Side-chain changes in a minibinder for pyridoxine/pyridoxamine 5'-phosphate oxidase

The target is pyridoxine/pyridoxamine 5'-phosphate oxidase from Actinomycetes.

Target sequence: MGVELSEAVRALIDGRNYAALATINADGGPQTSAMWVGRDGDDLLFSTVAGRSKERNMRRDPRVSVTIMDREDPERYTEIRGRASITPDPERSLDNELSHKYDGRDAGPDAPGAERVIVRVVAERVTGHVR

Starting binder: MDYSKMSKEEVKEELEKIYEKGDTAFALALIAFILALWKEKNFPGIAPEDIDIDWNNFDIDDLLS

Computed backbone of the complex, before any changes:
Amino acid sequence: MGVELSEAVRALIDGRNYAALATINADGGPQTSAMWVGRDGDDLLFSTVAGRSKERNMRRDPRVSVTIMDREDPERYTEIRGRASITPDPERSLDNELSHKYDGRDAGPDAPGAERVIVRVVAERVTGHVR
Amino acid sequence: MDYSKMSKEEVKEELEKIYEKGDTAFALALIAFILALWKEKNFPGIAPEDIDIDWNNFDIDDLLS
């Protein structure tokens, strides 16, 4: 059910651009987080910790919006609407991969007892100035 | 405009302007974008996922602290 992403959209995801991940709170209002973002084919990947508000939001309602703005020119942006699914990442492999992409090193320690998860977003609609 | 080079006061003014225009999804995304770039430069080693902007609990001073 996912849509194919253009080369231009893939380039925005692959660059060191921050994503704004919007999730739906229980009261229907949005919560927006700045996120490191990765890609697996045309799926978007995010790393977060189980129990965070965004993670609970996506388990309750998988609808998300992801906006990625070019760090040098925010008018060059894409908005990807899709659905999130969550799987465990006990080895923190995605967390480390994203830390290398953005920060050039492995991720720092999580809080004791933290459980990393992978958020996979399957794109359903692409809009914005880069499509 | 290079948001990462702005002072804390300049960033605060810019975020207030964006917020006062409305609480549209785009405005929240732009605020998150500006904060991520500014914190990357000024607070190295902080992952951006701790920048959470909630519709009903937006506090610029907390976001800049």
């Amino acid at each position: 059910m996912g849509v194919e992403l253009s080369e231009a959209v893939r380039a925005l995801i692959d660059g060191r651009n921050y994503a704004a991940l919007a999730t739906i709170n229980a009261d229907g209002g949005p919560q927006t987080s700045a996120m490191w973002v990765g890609r697996d084919g045309d799926d978007l990947l995010f790393s977060t910790v189980a129990g965070r508000s965004k993670e609970r939001n996506m388990r309750r309602d998988p609808r998300v919006s992801v906006t990625i703005m070019d760090r040098e020119d925010p008018e060059r942006y894409t908005e990807i609407r899709g659905r999130a699914s969550i799987t465990p990442d006990p080895e923190r492999s995605l967390d480390n991969e994203l830390s290398h992409k953005y920060d050039g090193r492995d991720a720092g320690p999580d809080a004791p007892g933290a459980e990393r998860v992978i958020v996979r977003v399957v794109a359903e609609r692409v809009t914005g100035h880069v499509r | 405009m290079d948001y990462s080079k702005m002072s804390k006061e300049e960033v605060k003014e810019e975020l207030e302007k964006i917020y006062e225009k409305g609480d549209t999804a785009f405005a929240l995304a732009l605020i998150a974008f500006i904060l991520a770039l500014w914190k990357e430069k000024n607070f190295p080693g902080i992952a951006p996922e701790d920048i959470d902007i909630d519709w009903n609990n937006f506090d610029i001073d907390d976001l800049l602290s």

All structures and binding effects here come from computation, not measurement.

Candidate 1. The thing to know about I53K is that it leaves predicted binding about the same. Ile53, in the binder's strand, pairs its backbone with target Thr32. Lys53 holds no lasting contact, and the backbone bond from binder Ile51 to target Ala34 also goes. Binder Ala32 and Glu49 gain packing against target Ala20 and Thr48, which may compensate. The starting design remains the baseline.

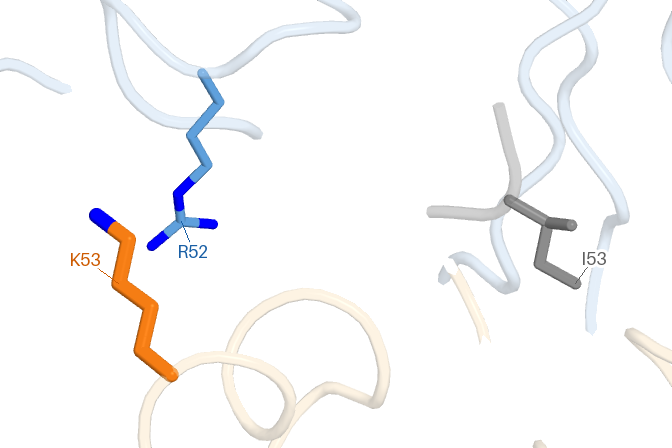
I53K near target Arg52, with the old binder laid onto the new pose; the old side chain is gray, the new one orange and target residues blue. Throughout, dashed lines are the polar contacts of just the one model drawn; the text goes by what most predictions agree on, which may be fewer bonds.

Candidate 2. Checked L28M in silico; it looks like a binding upgrade. Leu28, in the binder's second helix, rests against target Pro30 and Thr32. Met28 keeps only Thr32, while binder Asp52 gains contact with target Gln31. The flexible, unbranched methionine may let the binder's strand settle better, though the contacts give no clear explanation. L28M enters the baseline.

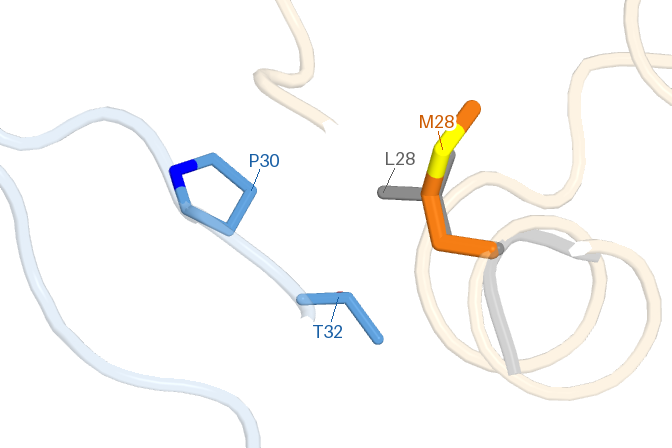
L28M with target Pro30 and Thr32.

Candidate 3. Looked at D23S today, and the predicted call is no real change in binding. Neither aspartate nor serine at this binder loop position stays in contact with the target, so the lost negative charge seems to have had no partner there. The baseline keeps Asp23.

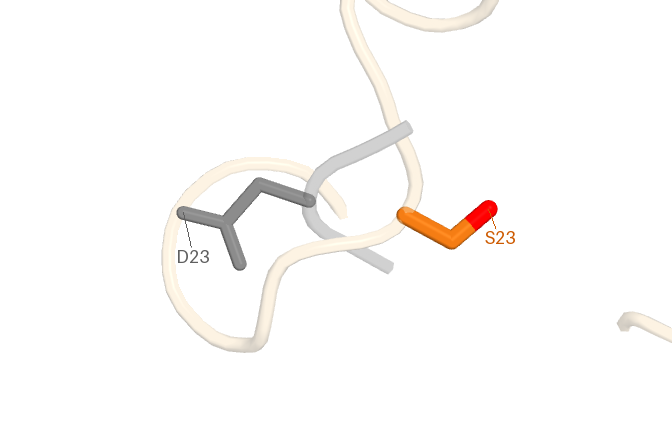
D23S, with no target residue close enough to draw.

Candidate 4. Predicted affinity after E40K stands far below that of the baseline. Glu40, in the binder's second helix, forms salt bridges with target Arg16 and Arg71, and both hydrogen-bonds to and lies against target Tyr18. The lysine variant cannot be placed reliably on the target, so its contacts are unknown. The likely cause is a positive charge facing arginines where a carboxylate used to attract them. Glu40 stays.

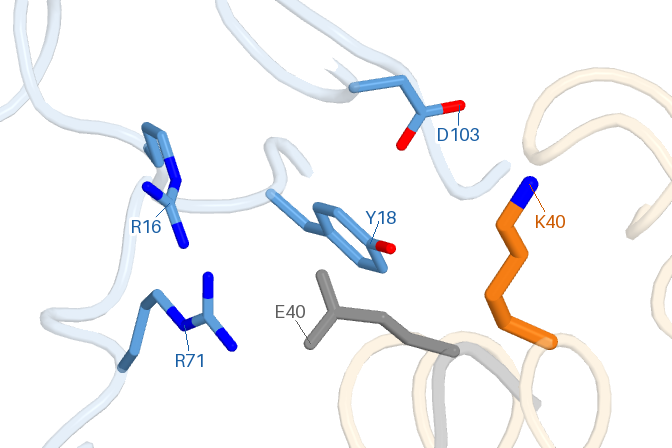
E40K with target Arg16, Tyr18, Arg71 and Asp103.

Candidate 5. Benchmarked against the baseline, the D52H variant ranks lower for predicted binding. Asp52, in the binder's strand, touches target Gln31, hydrogen-bonds to Ser33 and forms a salt bridge with Lys54. His52 merely leans on Ser33. Elsewhere, binder Met28 reaches target Gln31, and binder Trp55 loses its backbone bond to target Pro30. A mostly neutral ring probably cannot replace a carboxylate beside the target's lysine. Asp52 stays.

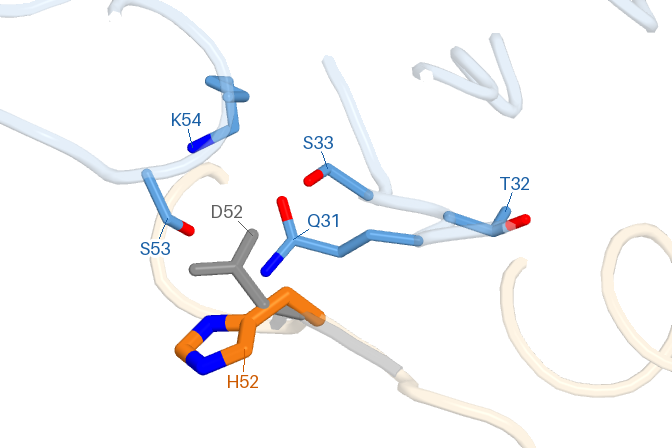
D52H with target Gln31, Thr32, Ser33, Ser53 and Lys54.

Candidate 6. For E40R, the model expects binding to fall sharply. The binder again gives up the glutamate that engages target Arg16, Tyr18 and Arg71, and again no trustworthy pose emerges. Arginine has richer hydrogen-bonding options than lysine but carries the same charge, so the shared outcome suggests that this patch rejects a positive side chain. The baseline keeps Glu40.

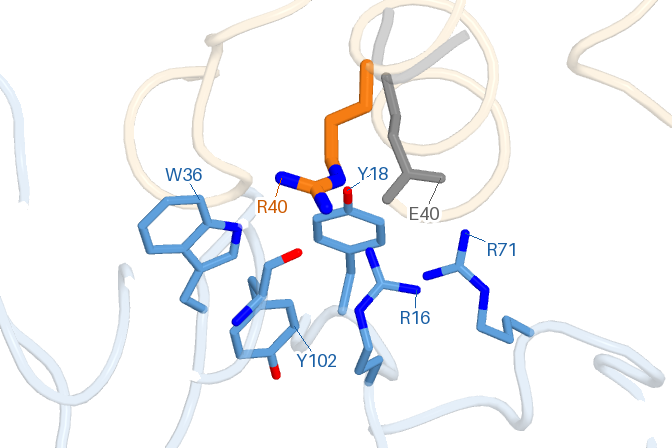
E40R laid onto the earlier design's pose, with target Arg16, Tyr18, Trp36, Arg71 and Tyr102.

Candidate 7. The thing to know about N56S is that it has little effect on the modelled interaction. Asn56, in the loop after the binder's strand, only grazes target Asp27 and Gly29, and the shorter serine makes no persistent contact. Binder Trp55 loses its backbone bond to target Pro30 at no evident cost, which suggests that the same loss was not the main problem in D52H. The baseline is unchanged.

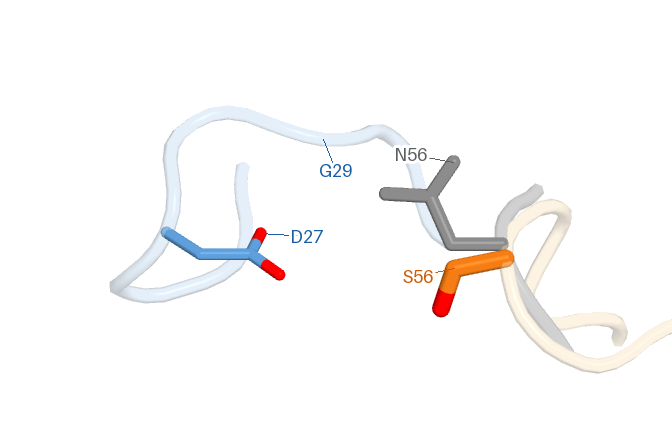
N56S with target Asp27 and Gly29.

Candidate 8. Checked M28H in silico; it looks like a large binding upgrade. Binder Met28 sits against target Thr32, whereas His28 only brushes Thr32 and Pro30. Binder Trp55 now packs against Thr32 and hydrogen-bonds to it. Meanwhile binder Ala32, Asp52 and Asp54 lose their respective contacts with target Ala34, Gln31 and Asn25.

From leucine to methionine to histidine, position 28 packs less firmly while predicted binding improves. The benefit therefore seems indirect, with the flat histidine ring perhaps leaving room for the tryptophan to engage Thr32. His28 is carried forward in the new baseline.

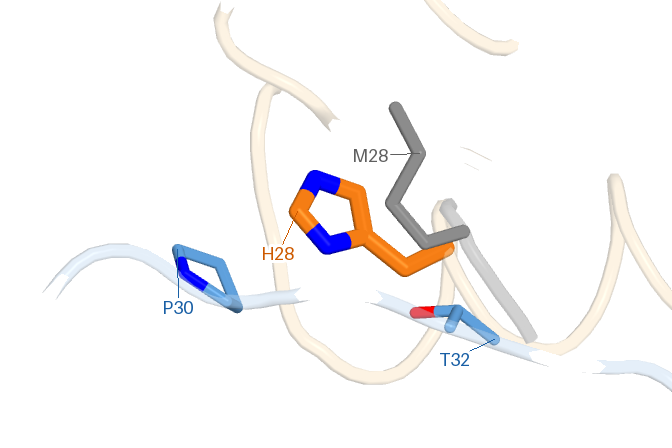
M28H with target Pro30 and Thr32.

Candidate 9. Looked at I51Y today, and the predicted call is reduced binding. Ile51, in the binder's strand, both packs against target Ala34 and pairs with its backbone. Tyr51 keeps the packing but loses the pairing. Binder Asp52 and Trp55 gain contact with target Gln31, and binder Glu49 gains a backbone hydrogen bond to target Arg52. The bulky ring may push the strands apart, although the same pairing disappeared without penalty in I53K. Ile51 stays.

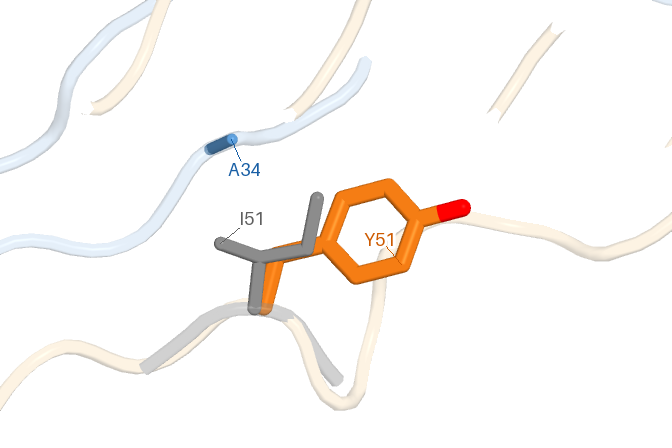
I51Y with target Ala34.

Candidate 10. Predicted affinity after E49S stands above that of the baseline. Glu49, in the loop leading into the binder's strand, forms salt bridges with target Arg52 and Arg116, touches Met35 and Arg52, and hydrogen-bonds through its backbone to Lys54. Ser49 trades these for packing and a backbone-to-backbone bond with target Trp36.

The neighbors rearrange too. Binder Asp50 gains packing against target Met35 and a hydrogen bond to Thr48, binder Ala32 returns to target Ala34, and binder Pro48 loses its packing against target Ala34, Met35 and Trp36. Extending the backbone pairing appears to be worth more than the glutamate's salt bridges. Ser49 joins His28 in the baseline.

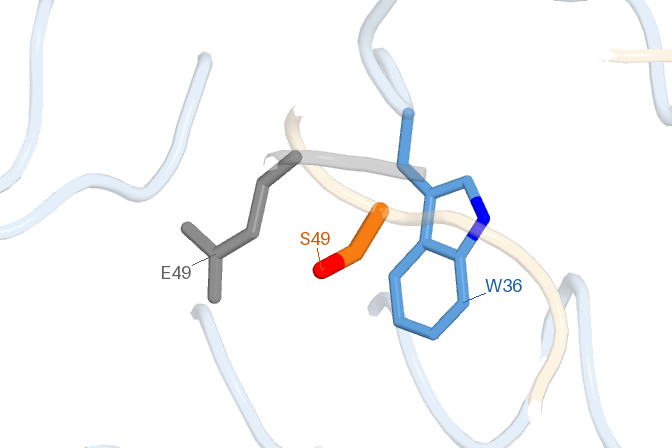
E49S with target Trp36, the old binder laid onto the new pose.

Candidate 11. Benchmarked against the baseline, the I53V variant ranks lower for predicted binding. In the binder's strand, Ile53 now hydrogen-bonds through its backbone to target Gln31 as well as pairing with Thr32. Val53, one carbon smaller, keeps only the Thr32 pairing. The contacts do not explain the drop well, since lysine gave up that pairing without cost, albeit on an earlier baseline. Ile53 stays.

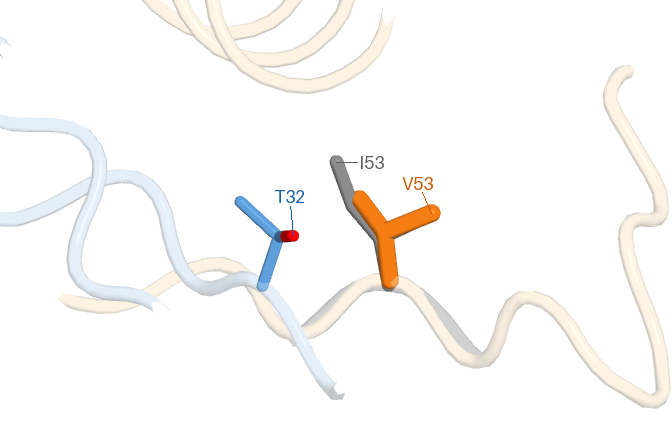
I53V with target Thr32.

Candidate 12. For A25S, the model expects binding to hold. Ala25 lies in the binder's second helix and has no regular contact with the target. Serine has none either, so its added hydroxyl appears to neither help nor hinder. The baseline keeps Ala25.

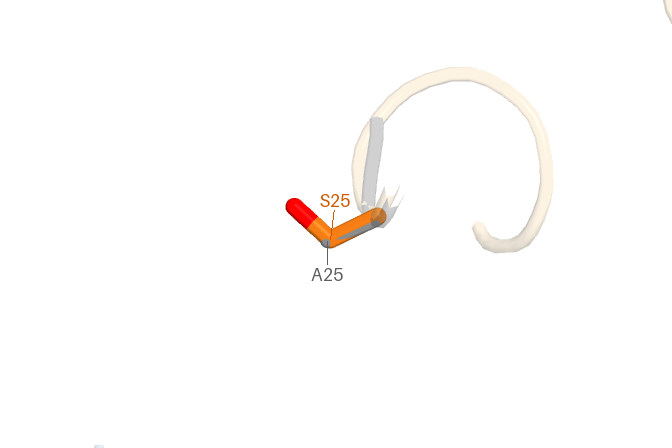
A25S, with no target residue near enough to show.

Candidate 13. The thing to know about P48V is that it leaves predicted binding essentially alone. Binder Pro48, in the loop before the strand, rests on target Tyr18 and hydrogen-bonds through its backbone to Trp36. Val48 keeps the hydrogen bond and loses the Tyr18 contact, and binder Ile53 lets go of target Gln31. Neither the proline ring nor that Gln31 bond seems essential. The baseline keeps Pro48.

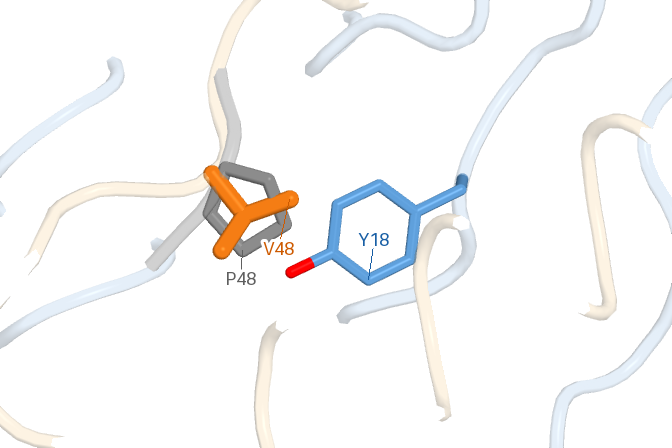
P48V with target Tyr18.

Candidate 14. Checked F33L in silico; it looks like a binding downgrade. Phe33, in the binder's second helix, spreads across target Met69, Asp70, Arg71 and Pro74. Leu33 reaches only Met69 and Pro74, and the bond from binder Ile53 to target Gln31 lapses. Because P48V tolerates that lapse, the likelier cause is the reduced coverage: leucine is hydrophobic but lacks the broad face of an aromatic ring. Phe33 stays.

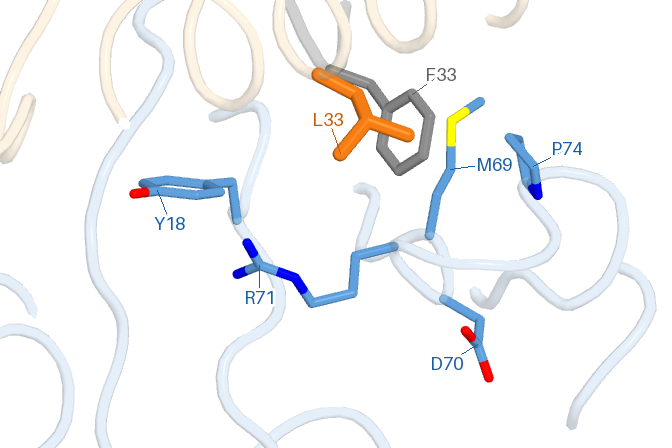
F33L with target Tyr18, Met69, Asp70, Arg71 and Pro74.

Candidate 15. Looked at D50E today, and the predicted call is about equal binding. Asp50, at the start of the binder's strand, touches target Met35, hydrogen-bonds to Thr48 and forms salt bridges with Arg52 and Lys54. Glu50 retains all of these and adds packing against Arg52 and Lys54, but loses the backbone bond to Arg52. Binder Asp52 also loses its salt bridge to target Arg52. This basic patch seems to accept either length of acid. The baseline keeps Asp50.

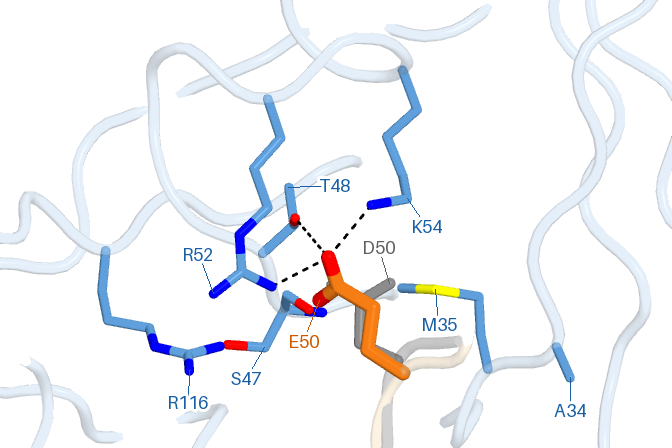
D50E with target Met35, Thr48, Arg52 and Lys54 among the surrounding residues.

Candidate 16. Predicted affinity after L30A stands below that of the baseline. Leu30, in the binder's second helix, fits against target Met69 and Pro74, which binder Phe33 also covers. Ala30 only just reaches Met69, and binder Ile53 again loses its bond to target Gln31. A methyl group is probably too short to cover this nonpolar patch. Leu30 stays.

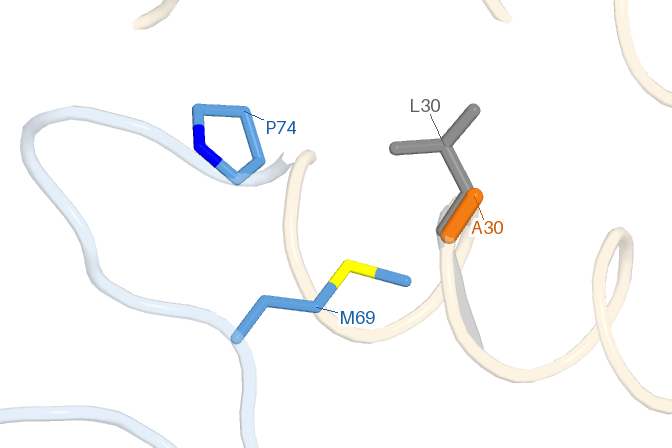
L30A with target Met69 and Pro74.

Candidate 17. Benchmarked against the baseline, the S49R variant ranks about equally for predicted binding. In the binder's loop, Arg49 preserves serine's packing and backbone pairing with target Trp36. Its long side chain adds salt bridges to target Asp95 and Asp110, a hydrogen bond to the Gly108 backbone and packing against Arg116, but sits close to the positive charges of Arg92 and Arg116. Binder Ala47 gains contact with target Tyr102, while binder Asp50 loses its hydrogen bonds to target Thr48 and Arg52.

The gains and losses apparently cancel. Since serine and arginine perform alike, their shared pairing with Trp36 probably matters more than side-chain size. The baseline keeps Ser49.

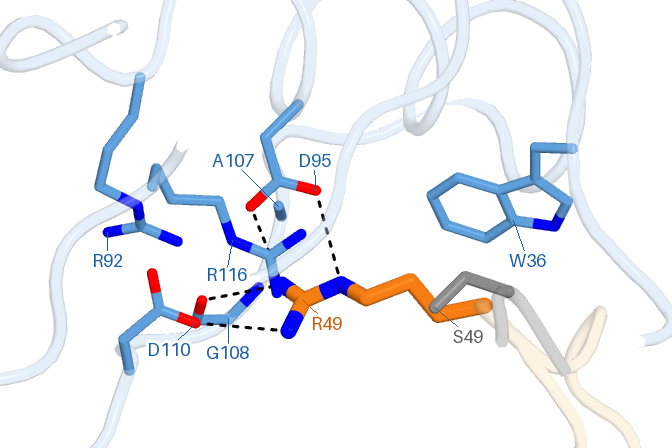
S49R with target Trp36, Arg92, Asp95, Gly108, Asp110 and Arg116.

The best design overall carries L28H, reached by way of methionine, and E49S. It is predicted to bind far better than the starting design, and its interface is modelled with confidence.

Final binder: MDYSKMSKEEVKEELEKIYEKGDTAFAHALIAFILALWKEKNFPGIAPSDIDIDWNNFDIDDLLS

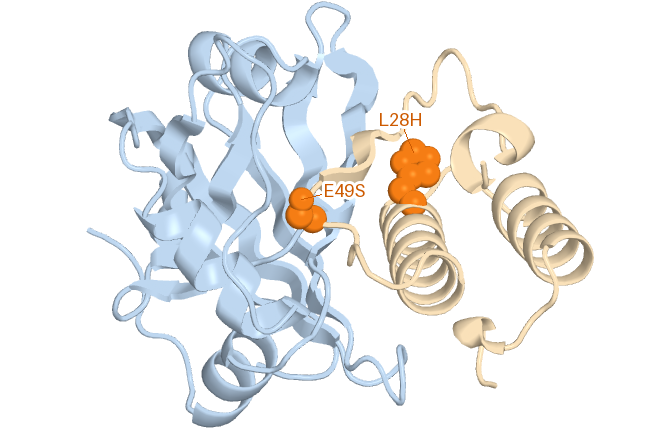
The whole final complex, with the target pale blue, the binder pale orange and the side chains that differ from the start as orange spheres.

Against this target, the predictions favor a binder that combines a packed helix with a paired strand. On the helix, they favor a substantial aliphatic side chain at position 30 and an aromatic ring at 33, covering the target surface around Met69 and Pro74. Glutamate at 40 suits target Arg16, Tyr18 and Arg71. Histidine is the best residue tried at 28, apparently because it lets binder Trp55 engage target Thr32. Binder Phe26, Ala29, Ala32, Ala36 and Leu37 also line the interface but remain untested.

Along the strand and the loop before it, the predictions favor backbone pairing from binder positions 49, 51 and 53 to target Trp36, Ala34 and Thr32. Serine or arginine suits 49, and isoleucine suits 51 and 53. Either acid at binder position 50, together with aspartate at 52, complements target Arg52 and Lys54. Binder positions 23, 25, 48 and 56 tolerate the changes tried.

Above all, the predictions argue against a positive charge at binder position 40. They also disfavor smaller side chains at 30, 33 and 53, tyrosine at 51 and histidine at 52. Extra salt bridges alone are a poor guide, as neither charged residue tried at 49 is predicted to outperform serine.